Mutational analysis of a minibinder against a LytTR family regulator

The target is a LytTR family two-component transcriptional regulator from Flavobacteriales.

Target sequence: MTLRCLIIDDEFLARQRLRKLLEPFLSILIVGDCKNGKDALEKIQIKEPDLIFLDIQMPDMDGFTVYEKLQRKPYVIFTTAYDTYALNAFEINAVDYLLKPFDEERLAIAVKRILDIKRTKKASLLEEKIKQLIEQNTEKESTQFLNQISLSTNGREQVIRIDDIIYFKSDGNYIQIVTSEKSYLYRKTMSSLYDKLDLNQFLRIHRTLILNKIYIKSCTYINNNVYKFKLKNDIEFLSSRSFSSQVSEYLSN

Starting binder, 94 residues: MSEEERKEEAREEVEEFLEEFEEQLKEVKELFKINPELARDLFEYIYLERVADVVELYIKAKKLGLEEYVEKLDELSEELEEAAEFIEEYFEKR

Folding the sequences together gives this model.
């Protein structure tokens, strides 16, 4: 789960500085240093890193030549004092190109690019596995979604049609059921309720919030995989980042 | 935007992040009881998504002087490492 990383630079102080900058990065495990191109070629083969920070200008061998000689290519972030190499780095599909001196924020951007690539590959695998499980369960189980919810209030039973519900919102140990006329309290967990809802009709946008798709007026991207939903009654909600894939799927349809 | 507005926005961002991540970890733990291999894959996906956010929010919280949230993010990082170690040990014995 961590990125095993080699630092390749002919200057000791440059390697030391990068080690210090990487200290807060939970996803990085530094497995060694390399002081030149020959050392890099040997240690990359032995250590099999996931990521290398590779200085371009070294006395024995430039960083592009080191990378070209590798049989198995790790993710690479080039480092340099000169801005003239950026085009060459793009041509060999480098993850990033860091101009010295760089700070924690610039380094975080470069590392995030690698994590995003790995996350996208993992998401594709998960989607495949989940589709397979859903197909098995769908074939074996009849689909029975709620069409109404029965509540007892003051000894009086009330029936709420699922189609009349605008949204569900978690309120501690209770779920607030909101219709156009009033709201109700329902003693159930959000997860158990969601399992019984038709996902063609309802969209979960937050751990505490499920919307009826019919009542969604608009959806606007904000940033960082957060969306603003405006309902037909003009109430607005923000999605959470953890539900961004469900929101993206909703928007693609 | 004023500095005080930036601080409040950052506080809300960190609090939402902590709540969401805790929910995700709980879901992984429940899935682990049923399907450990799928739970590992889900945890790896969540880790890759969230670990970058931890670093980003940590840097932001430090710059804005939000020491309470820096500590909360450190605690989360420890919890994440413990979860990763538990899952790794489970599959090494198999």
């Amino acid at each position: 789960m961590t990125l095993r990383c080699l630092i390749i630079d002919d200057e000791f102080l440059a390697r030391q500085r990068l080690r210090k900058l990487l200290e807060p990065f939970l996803s990085i495990l530094i497995v060694g240093d390399c002081k030149n191109g020959k050392d890099a070629l040997e240690k990359i083969q032995i250590k099999e890193p996931d990521l290398i920070f590779l200085d371009i200008q070294m006395p024995d061998m430039d960083g592009f030549t080191v990378y070209e000689k590798l049989q198995r290519k790790p993710y690479v972030i080039f480092t340099t004092a000169y801005d003239t190499y950026a085009l060459n780095a793009f041509e060999i599909n480098a993850v990033d190109y860091l101009l010295k001196p760089f700070d924690e924020e610039r380094l975080a951007i470069a590392v995030k690019r690698i994590l995003d690539i790995k996350r996208t590959k993992k998401a594709s695998l998960l989607e495949e596995k989940i589709k397979q499980l859903i197909e098995q369960n769908t074939e074996k189980e009849s689909t029975q979604f709620l069409n109404q919810i029965s509540l007892s209030t003051n000894g009086r039973e009330q029936v709420i049609r699922i189609d009349d519900i605008i949204y569900f919102k978690s309120d501690g140990n209770y779920i607030q059921i909101v219709t156009s006329e009033k709201s109700y309290l329902y003693r159930k967990t959000m997860s158990s309720l969601y399992d019984k809802l038709d996902l063609n009709q309802f969209l979960r946008i937050h751990r505490t919030l499920i919307l009826n798709k019919i009542y969604i007026k608009s959806c606007t991207y904000i940033n960082n995989n957060v969306y603003k939903f405006k309902l037909k009654n003009d109430i607005e909600f923000l999605s959470s980042r953890s539900f961004s894939s469900q929101v993206s799927e909703y928007l693609s349809n | 935007m004023s500095e005080e507005e930036r601080k409040e926005e950052a506080r809300e961002e960190v609090e939402e992040f902590l709540e969401e991540f805790e929910e995700q970890l709980k879901e992984v733990k429940e899935l682990f009881k049923i399907n450990p291999e799928l739970a590992r894959d889900l945890f790896e996906y969540i880790y890759l998504e969230r670990v970058a956010d931890v670093v980003e929010l940590y840097i932001k919280a430090k710059k804005l002087g939000l020491e309470e949230y820096v500590e909360k993010l450190d605690e989360l990082s420890e919890e994440l490492e413990e979860a990763a170690e538990f899952i790794e040990e489970y599959f090494e014995k198999r």

All structures and binding effects described here are computed, and none is measured.

1. The first candidate carries E13V and Q24G in helix 1, and scores far below the starting design. Neither Glu13 nor Gln24 of the binder keeps a contact with the target, yet the mutant cannot be docked reliably. The contacts do not explain this, although valine and glycine both favor helices less than the residues they replace.

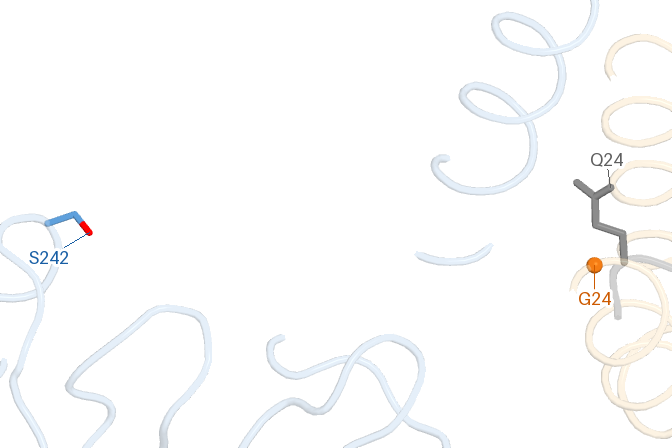
Q24G near target Ser242, with the old side chain in gray, the new in orange and the target in blue. Dashes in these pictures mark polar contacts in a single prediction; some don't hold up in repeat predictions, and the text doesn't count them.

2. R50S, in helix 2, is predicted to destabilize the complex. Neither arginine nor serine here engages the target steadily, but the neighboring binder residue Val51 loses its contact with target Leu115. The effect may therefore be indirect, through the seating of the helix.

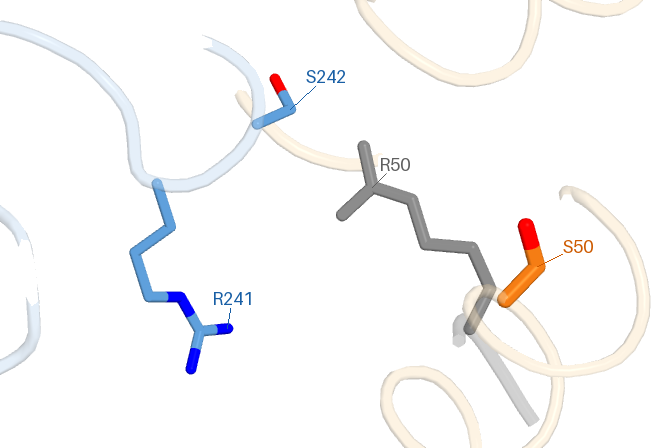
R50S with target Arg241 and Ser242.

3. Combining E20F in helix 1 with F43M in helix 2 gives a much poorer predicted binder. Binder Glu20 has no lasting partner on the target, whereas Phe43 rests against target Met1. With both replaced, no dependable binding mode emerges. Losing the aromatic ring is a plausible cause, but the two effects cannot be separated.

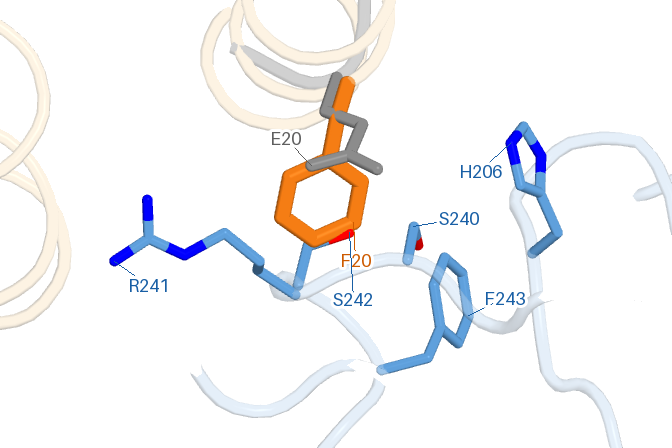
E20F overlaid on the earlier pose, with target His206 and Ser240 to Phe243.

4. F43H on its own scores far below the current lead, still the starting design. The phenyl ring that meets target Met1 becomes a smaller, more polar imidazole, and the binder's placement turns uncertain. The methionine probably prefers a more hydrophobic partner.

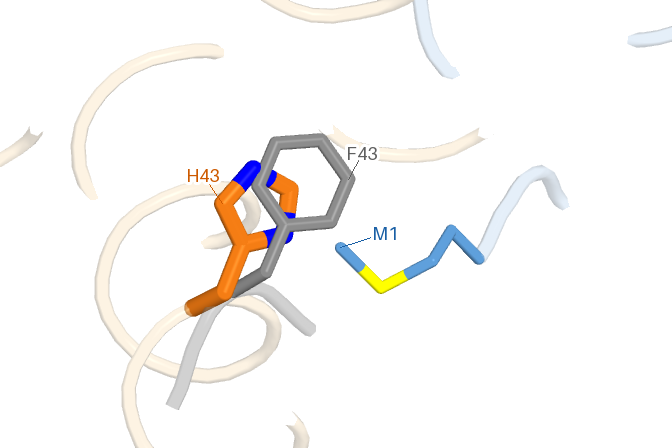
F43H beside target Met1.

5. With L42Q and E44H in helix 2, the design is much less likely to bind, by the model. Binder Leu42 only grazes target Leu126, but Glu44 lies against target Met1 and forms a salt bridge with target Lys122. The mutant finds no convincing orientation, perhaps because histidine cannot supply that negative charge, though L42Q may also contribute.

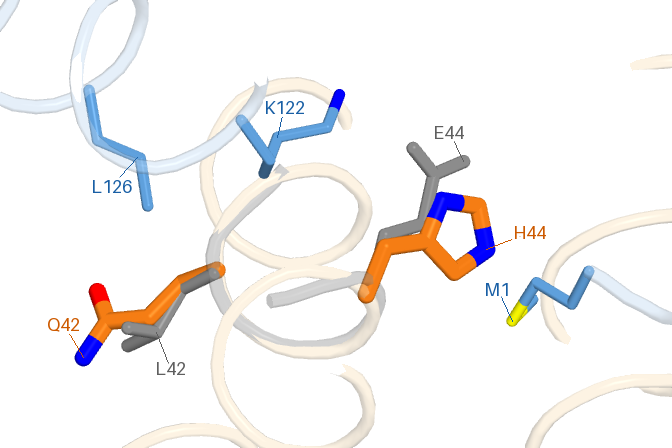
E44H and L42Q overlaid on the earlier pose, with target Met1, Lys122 and Leu126.

6. E16D in helix 1 and F43Y in helix 2 are together predicted to stabilize the complex, and this candidate becomes the current lead. Binder position 16 makes no steady contact in either form, while Tyr43 keeps a six-membered aromatic ring against target Met1. Elsewhere, binder Tyr45 gains a hydrogen bond to target Arg119, and binder Val51 parts from target Leu115. Neither mutation can be credited alone.

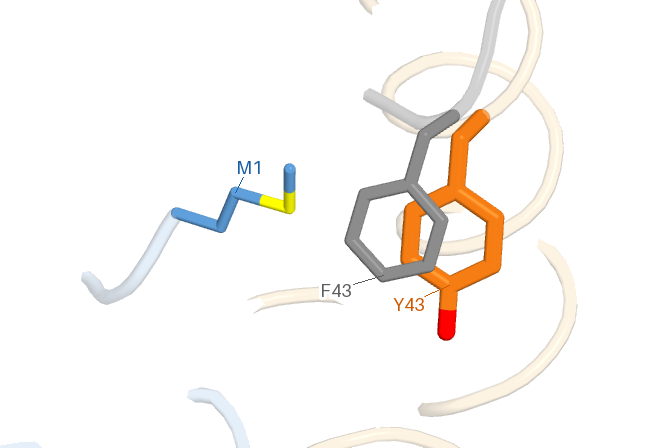
F43Y beside target Met1.

7. L48Y, in helix 2, yields a far poorer predicted binder than the current lead. Binder Leu48 sits against target Lys118 and Arg119, whose long side chains offer nonpolar surface. With tyrosine the complex is no longer well defined, which suggests that the larger ring fits badly in these surroundings.

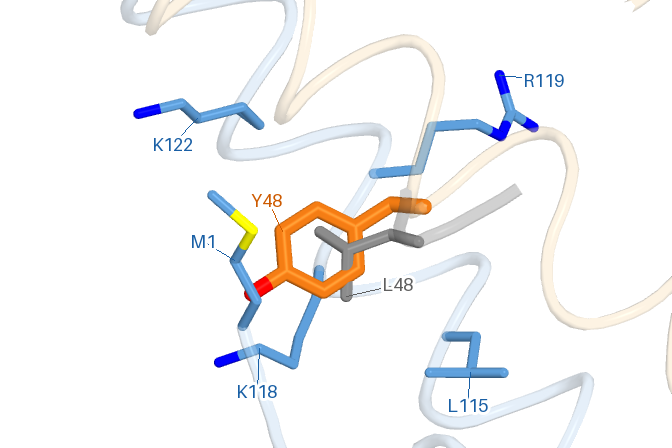
L48Y among target Met1, Leu115, Lys118, Arg119 and Lys122.

8. V51Q, one turn further along helix 2, is predicted to destabilize the complex greatly. Binder Val51 contacts target Leu26 and Ser27, whereas the glutamine variant cannot be placed with confidence. A longer, polar side chain seems hard to accommodate when the rest of the binder is unchanged.

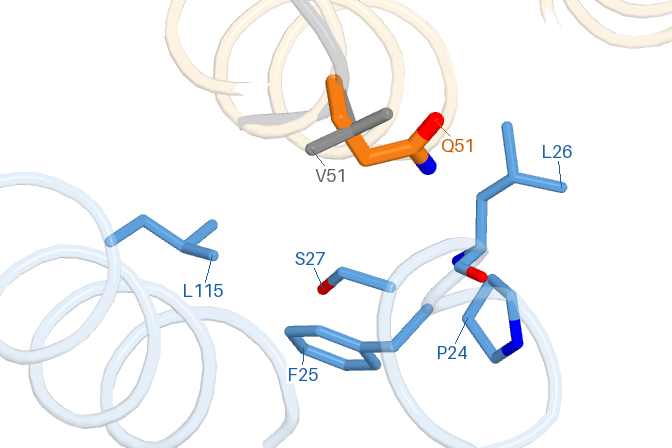
V51Q overlaid on the earlier pose, with target Pro24 to Ser27 and Leu115.

9. A candidate pairing the reversion D16E with V51S scores far below the current lead. Binder position 16 still has no steady partner. Ser51 gives up valine's contact with target Leu26 and only brushes target Ser27 and Leu115. Lost nonpolar packing is a reasonable inference, although the serine is not tested alone.

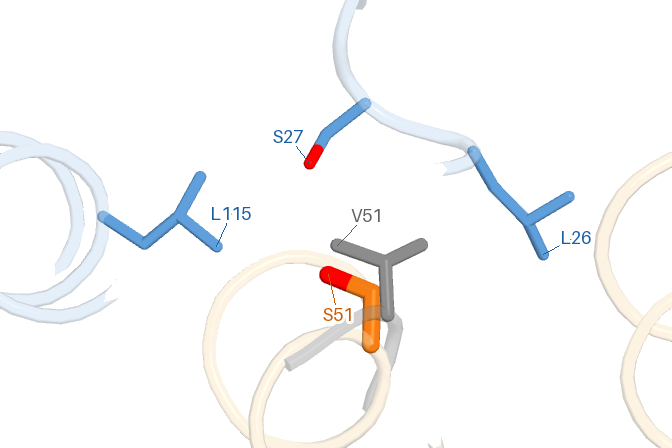
V51S with target Leu26, Ser27 and Leu115.

10. Introducing L48Y and V51Q together produces a far better predicted binder, which becomes the current lead. Binder Tyr48 retains the contacts with target Lys118 and Arg119, and also reaches target Met1, hydrogen bonding to its backbone. Binder Gln51 exchanges target Leu26 for Leu115 while staying against Ser27. The binder's Ala52, Val55 and Glu56 gain contacts with the target's Leu115, Ala108 and Lys112, respectively. In return, binder Asp41 and Tyr45 release target Leu126, and Tyr45 loses its hydrogen bond to target Arg119. Because each mutation alone scores far lower in the same background, the benefit belongs to the pair, which may let helix 2 settle into a slightly different position.

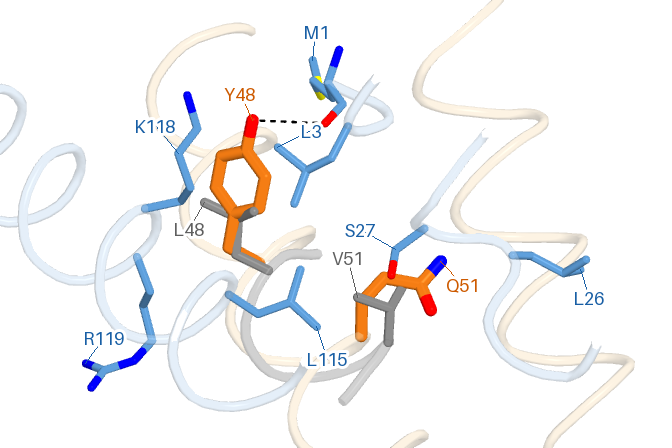
L48Y and V51Q with target Met1, Leu26, Ser27, Leu115, Lys118 and Arg119.

11. Q51R in helix 2 with S77R in helix 3 makes binding much less likely, by the model. Binder Gln51 lies against target Ser27 and Leu115, and binder Ser77 against target Leu26. The double mutant has no reliable docking. Two long, positive side chains may crowd this patch or repel each other.

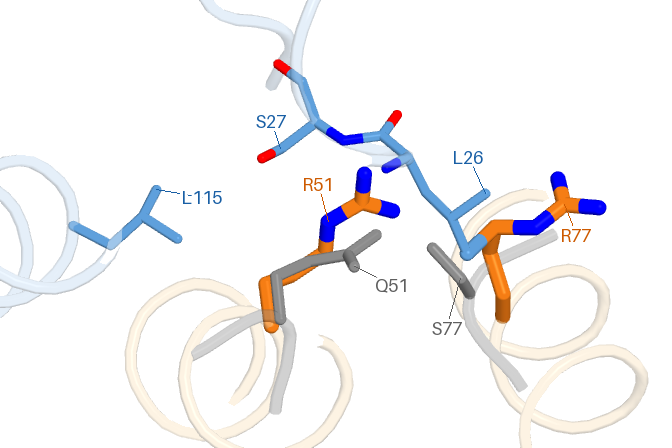
Q51R and S77R with target Leu26, Ser27 and Leu115.

12. E88Y, in helix 3, scores far below the current lead. Binder Glu88 hydrogen bonds to the backbone of target Met1, and with tyrosine the arrangement of the two proteins becomes uncertain. A bulky, neutral phenol is probably a poor substitute for a carboxylate at the target's amino terminus.

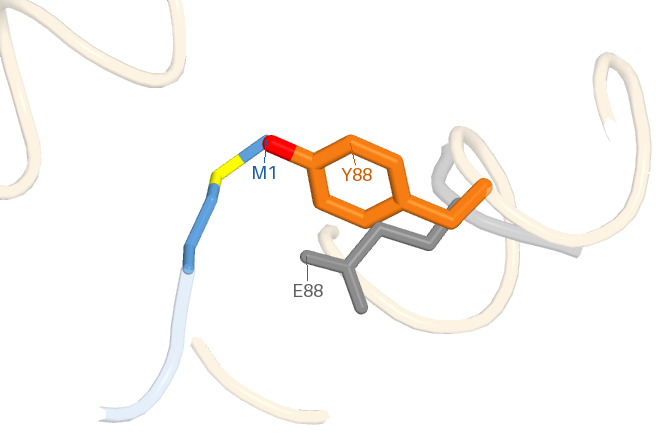
E88Y overlaid on the earlier pose, with target Met1.

13. The helix 2 mutations L42N and Y45W are predicted to destabilize the complex severely. Binder Leu42 is marginal to the interface, but Tyr45 lies across target Arg119, Lys122 and Ala123. No trustworthy complex results for the mutant. Tryptophan may be too large for this surface, or asparagine may weaken the helix.

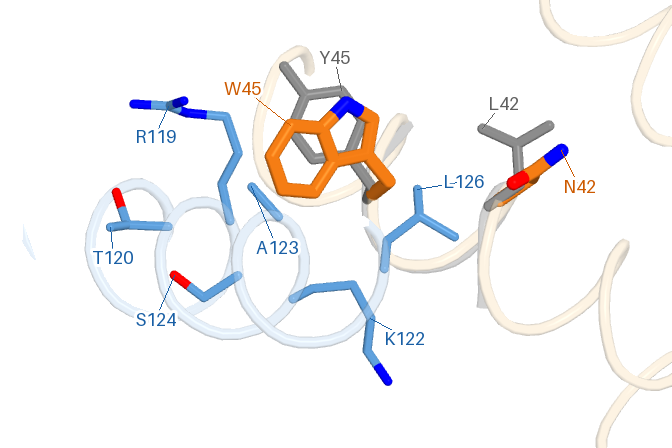
Y45W and L42N overlaid on the earlier pose, with target Arg119, Lys122, Ala123 and Leu126.

14. L42K with Y58M, both in helix 2, gives a much poorer predicted binder. Binder Leu42 skims target Leu126, and binder Tyr58 rests on target Pro24, a commonly favorable pairing of rings. The mutant lacks a clear binding mode, which could reflect the loss of that pairing, the new charge at position 42, or both.

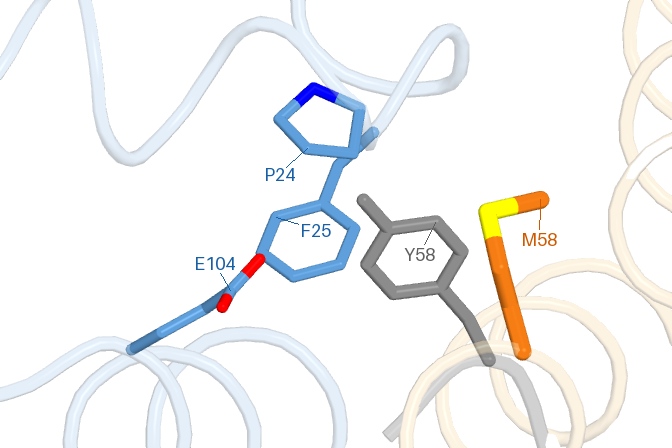
Y58M overlaid on the earlier pose, with target Pro24, Phe25 and Glu104.

15. The candidate bearing D41Y and V55Y in helix 2 scores far below the current lead. Binder Asp41 forms salt bridges with target Lys122 and Lys129, whereas Tyr41 simply lies against target Leu125, Leu126 and Lys129. Binder Tyr55 keeps valine's partners, target Phe25 and Ala108, but the binder's Gln51, Glu56 and Ile59 lose the target's Leu115, Lys112 and Ala108, respectively. New contacts, including a salt bridge from binder Glu37 to target Lys129, apparently do not compensate. Both lost charge and added bulk may matter.

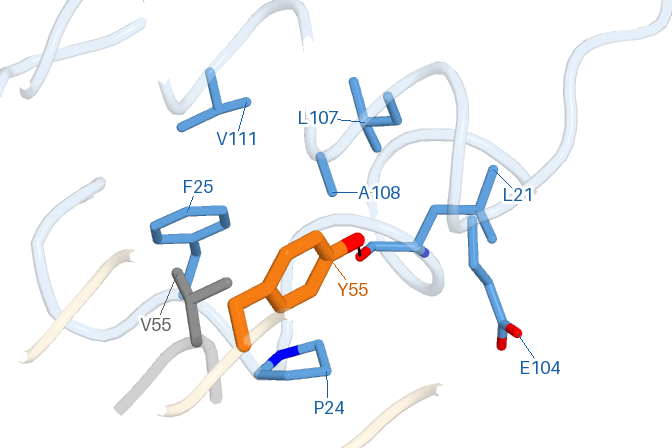
V55Y among target Pro24, Phe25, Glu104, Ala108 and Val111.

16. With I59F in helix 2 and A84I in helix 3, the model finds binding far less likely. Binder Ile59 fits against target Glu104, Glu105 and Ala108, and binder Ala84 against target Met1. Enlarging both leaves the docking unresolved, possibly because at least one site has little spare room.

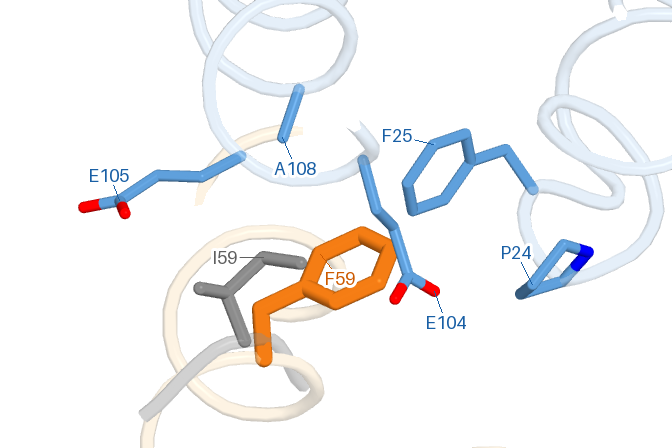
I59F overlaid on the earlier pose, with target Pro24, Phe25, Glu104, Glu105 and Ala108.

17. D74L, in helix 3, scores above the current lead and is retained. Binder Asp74 makes only glancing contact with target Leu26, whereas Leu74 settles against target Pro24. Binder Tyr48 also gains contact with target Leu115, and binder Tyr58 a hydrogen bond to target Glu104. Leucine presumably suits this nonpolar patch better than a carboxylate does.

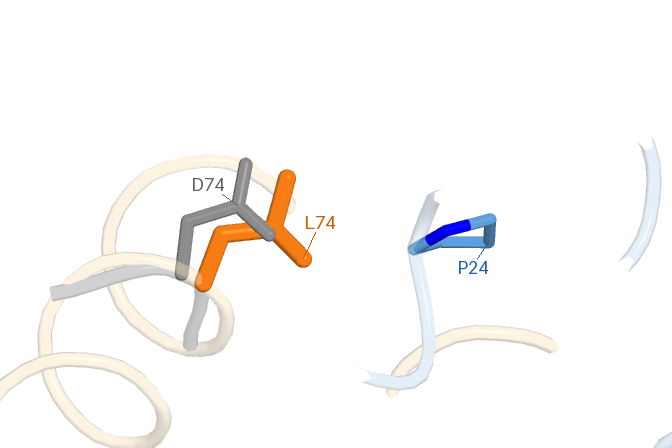
D74L beside target Pro24.

The best design overall carries E16D, F43Y, L48Y, V51Q and D74L, and is a far better predicted binder than the starting design, with a confidently modelled interface.

Final sequence: MSEEERKEEAREEVEDFLEEFEEQLKEVKELFKINPELARDLYEYIYYERQADVVELYIKAKKLGLEEYVEKLLELSEELEEAAEFIEEYFEKR

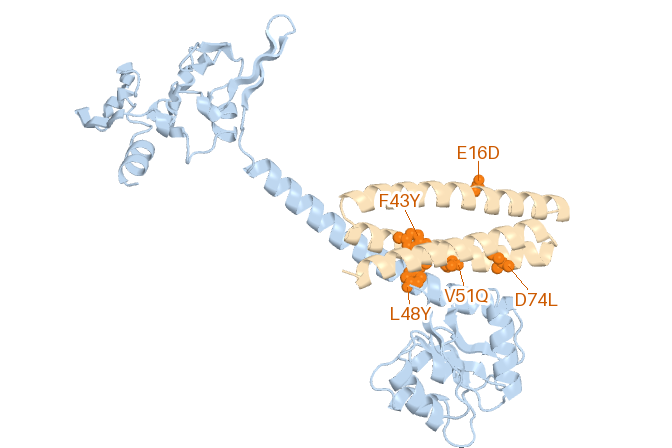
The final complex, with the target in pale blue, the binder in pale orange and the side chains that differ from the start as orange spheres.

Against this target, the predictions favor an interface carried by helix 2 and supported by helix 3. At its center, binder Tyr48 and Gln51 work as a pair, spanning target Met1, Ser27, Leu115, Lys118 and Arg119. Target Met1 is best served by tyrosine or phenylalanine at binder position 43 and by a hydrogen-bonding glutamate at 88. The nonpolar stretch from target Pro24 to Leu26 favors leucine at binder position 74, alongside the retained Val55 and Tyr58. The best design also keeps Tyr45 against target Arg119 and Ala123, and matches charge at both ends of helix 2: binder Asp41 and Glu44 face the target's Lys122 and Lys129 patch, while binder Lys62 and Lys63 face target Glu104 and Glu105.

The predictions disfavor histidine at binder position 43, serine at 50, tyrosine at 88, and either L48Y or V51Q without the other. More tentatively, since these mutations come only in pairs, they argue against removing the acids at 41 and 44, placing serine or arginine at 51, replacing Leu42 or Tyr58, and adding bulk at 45, 55, 59, 77 or 84.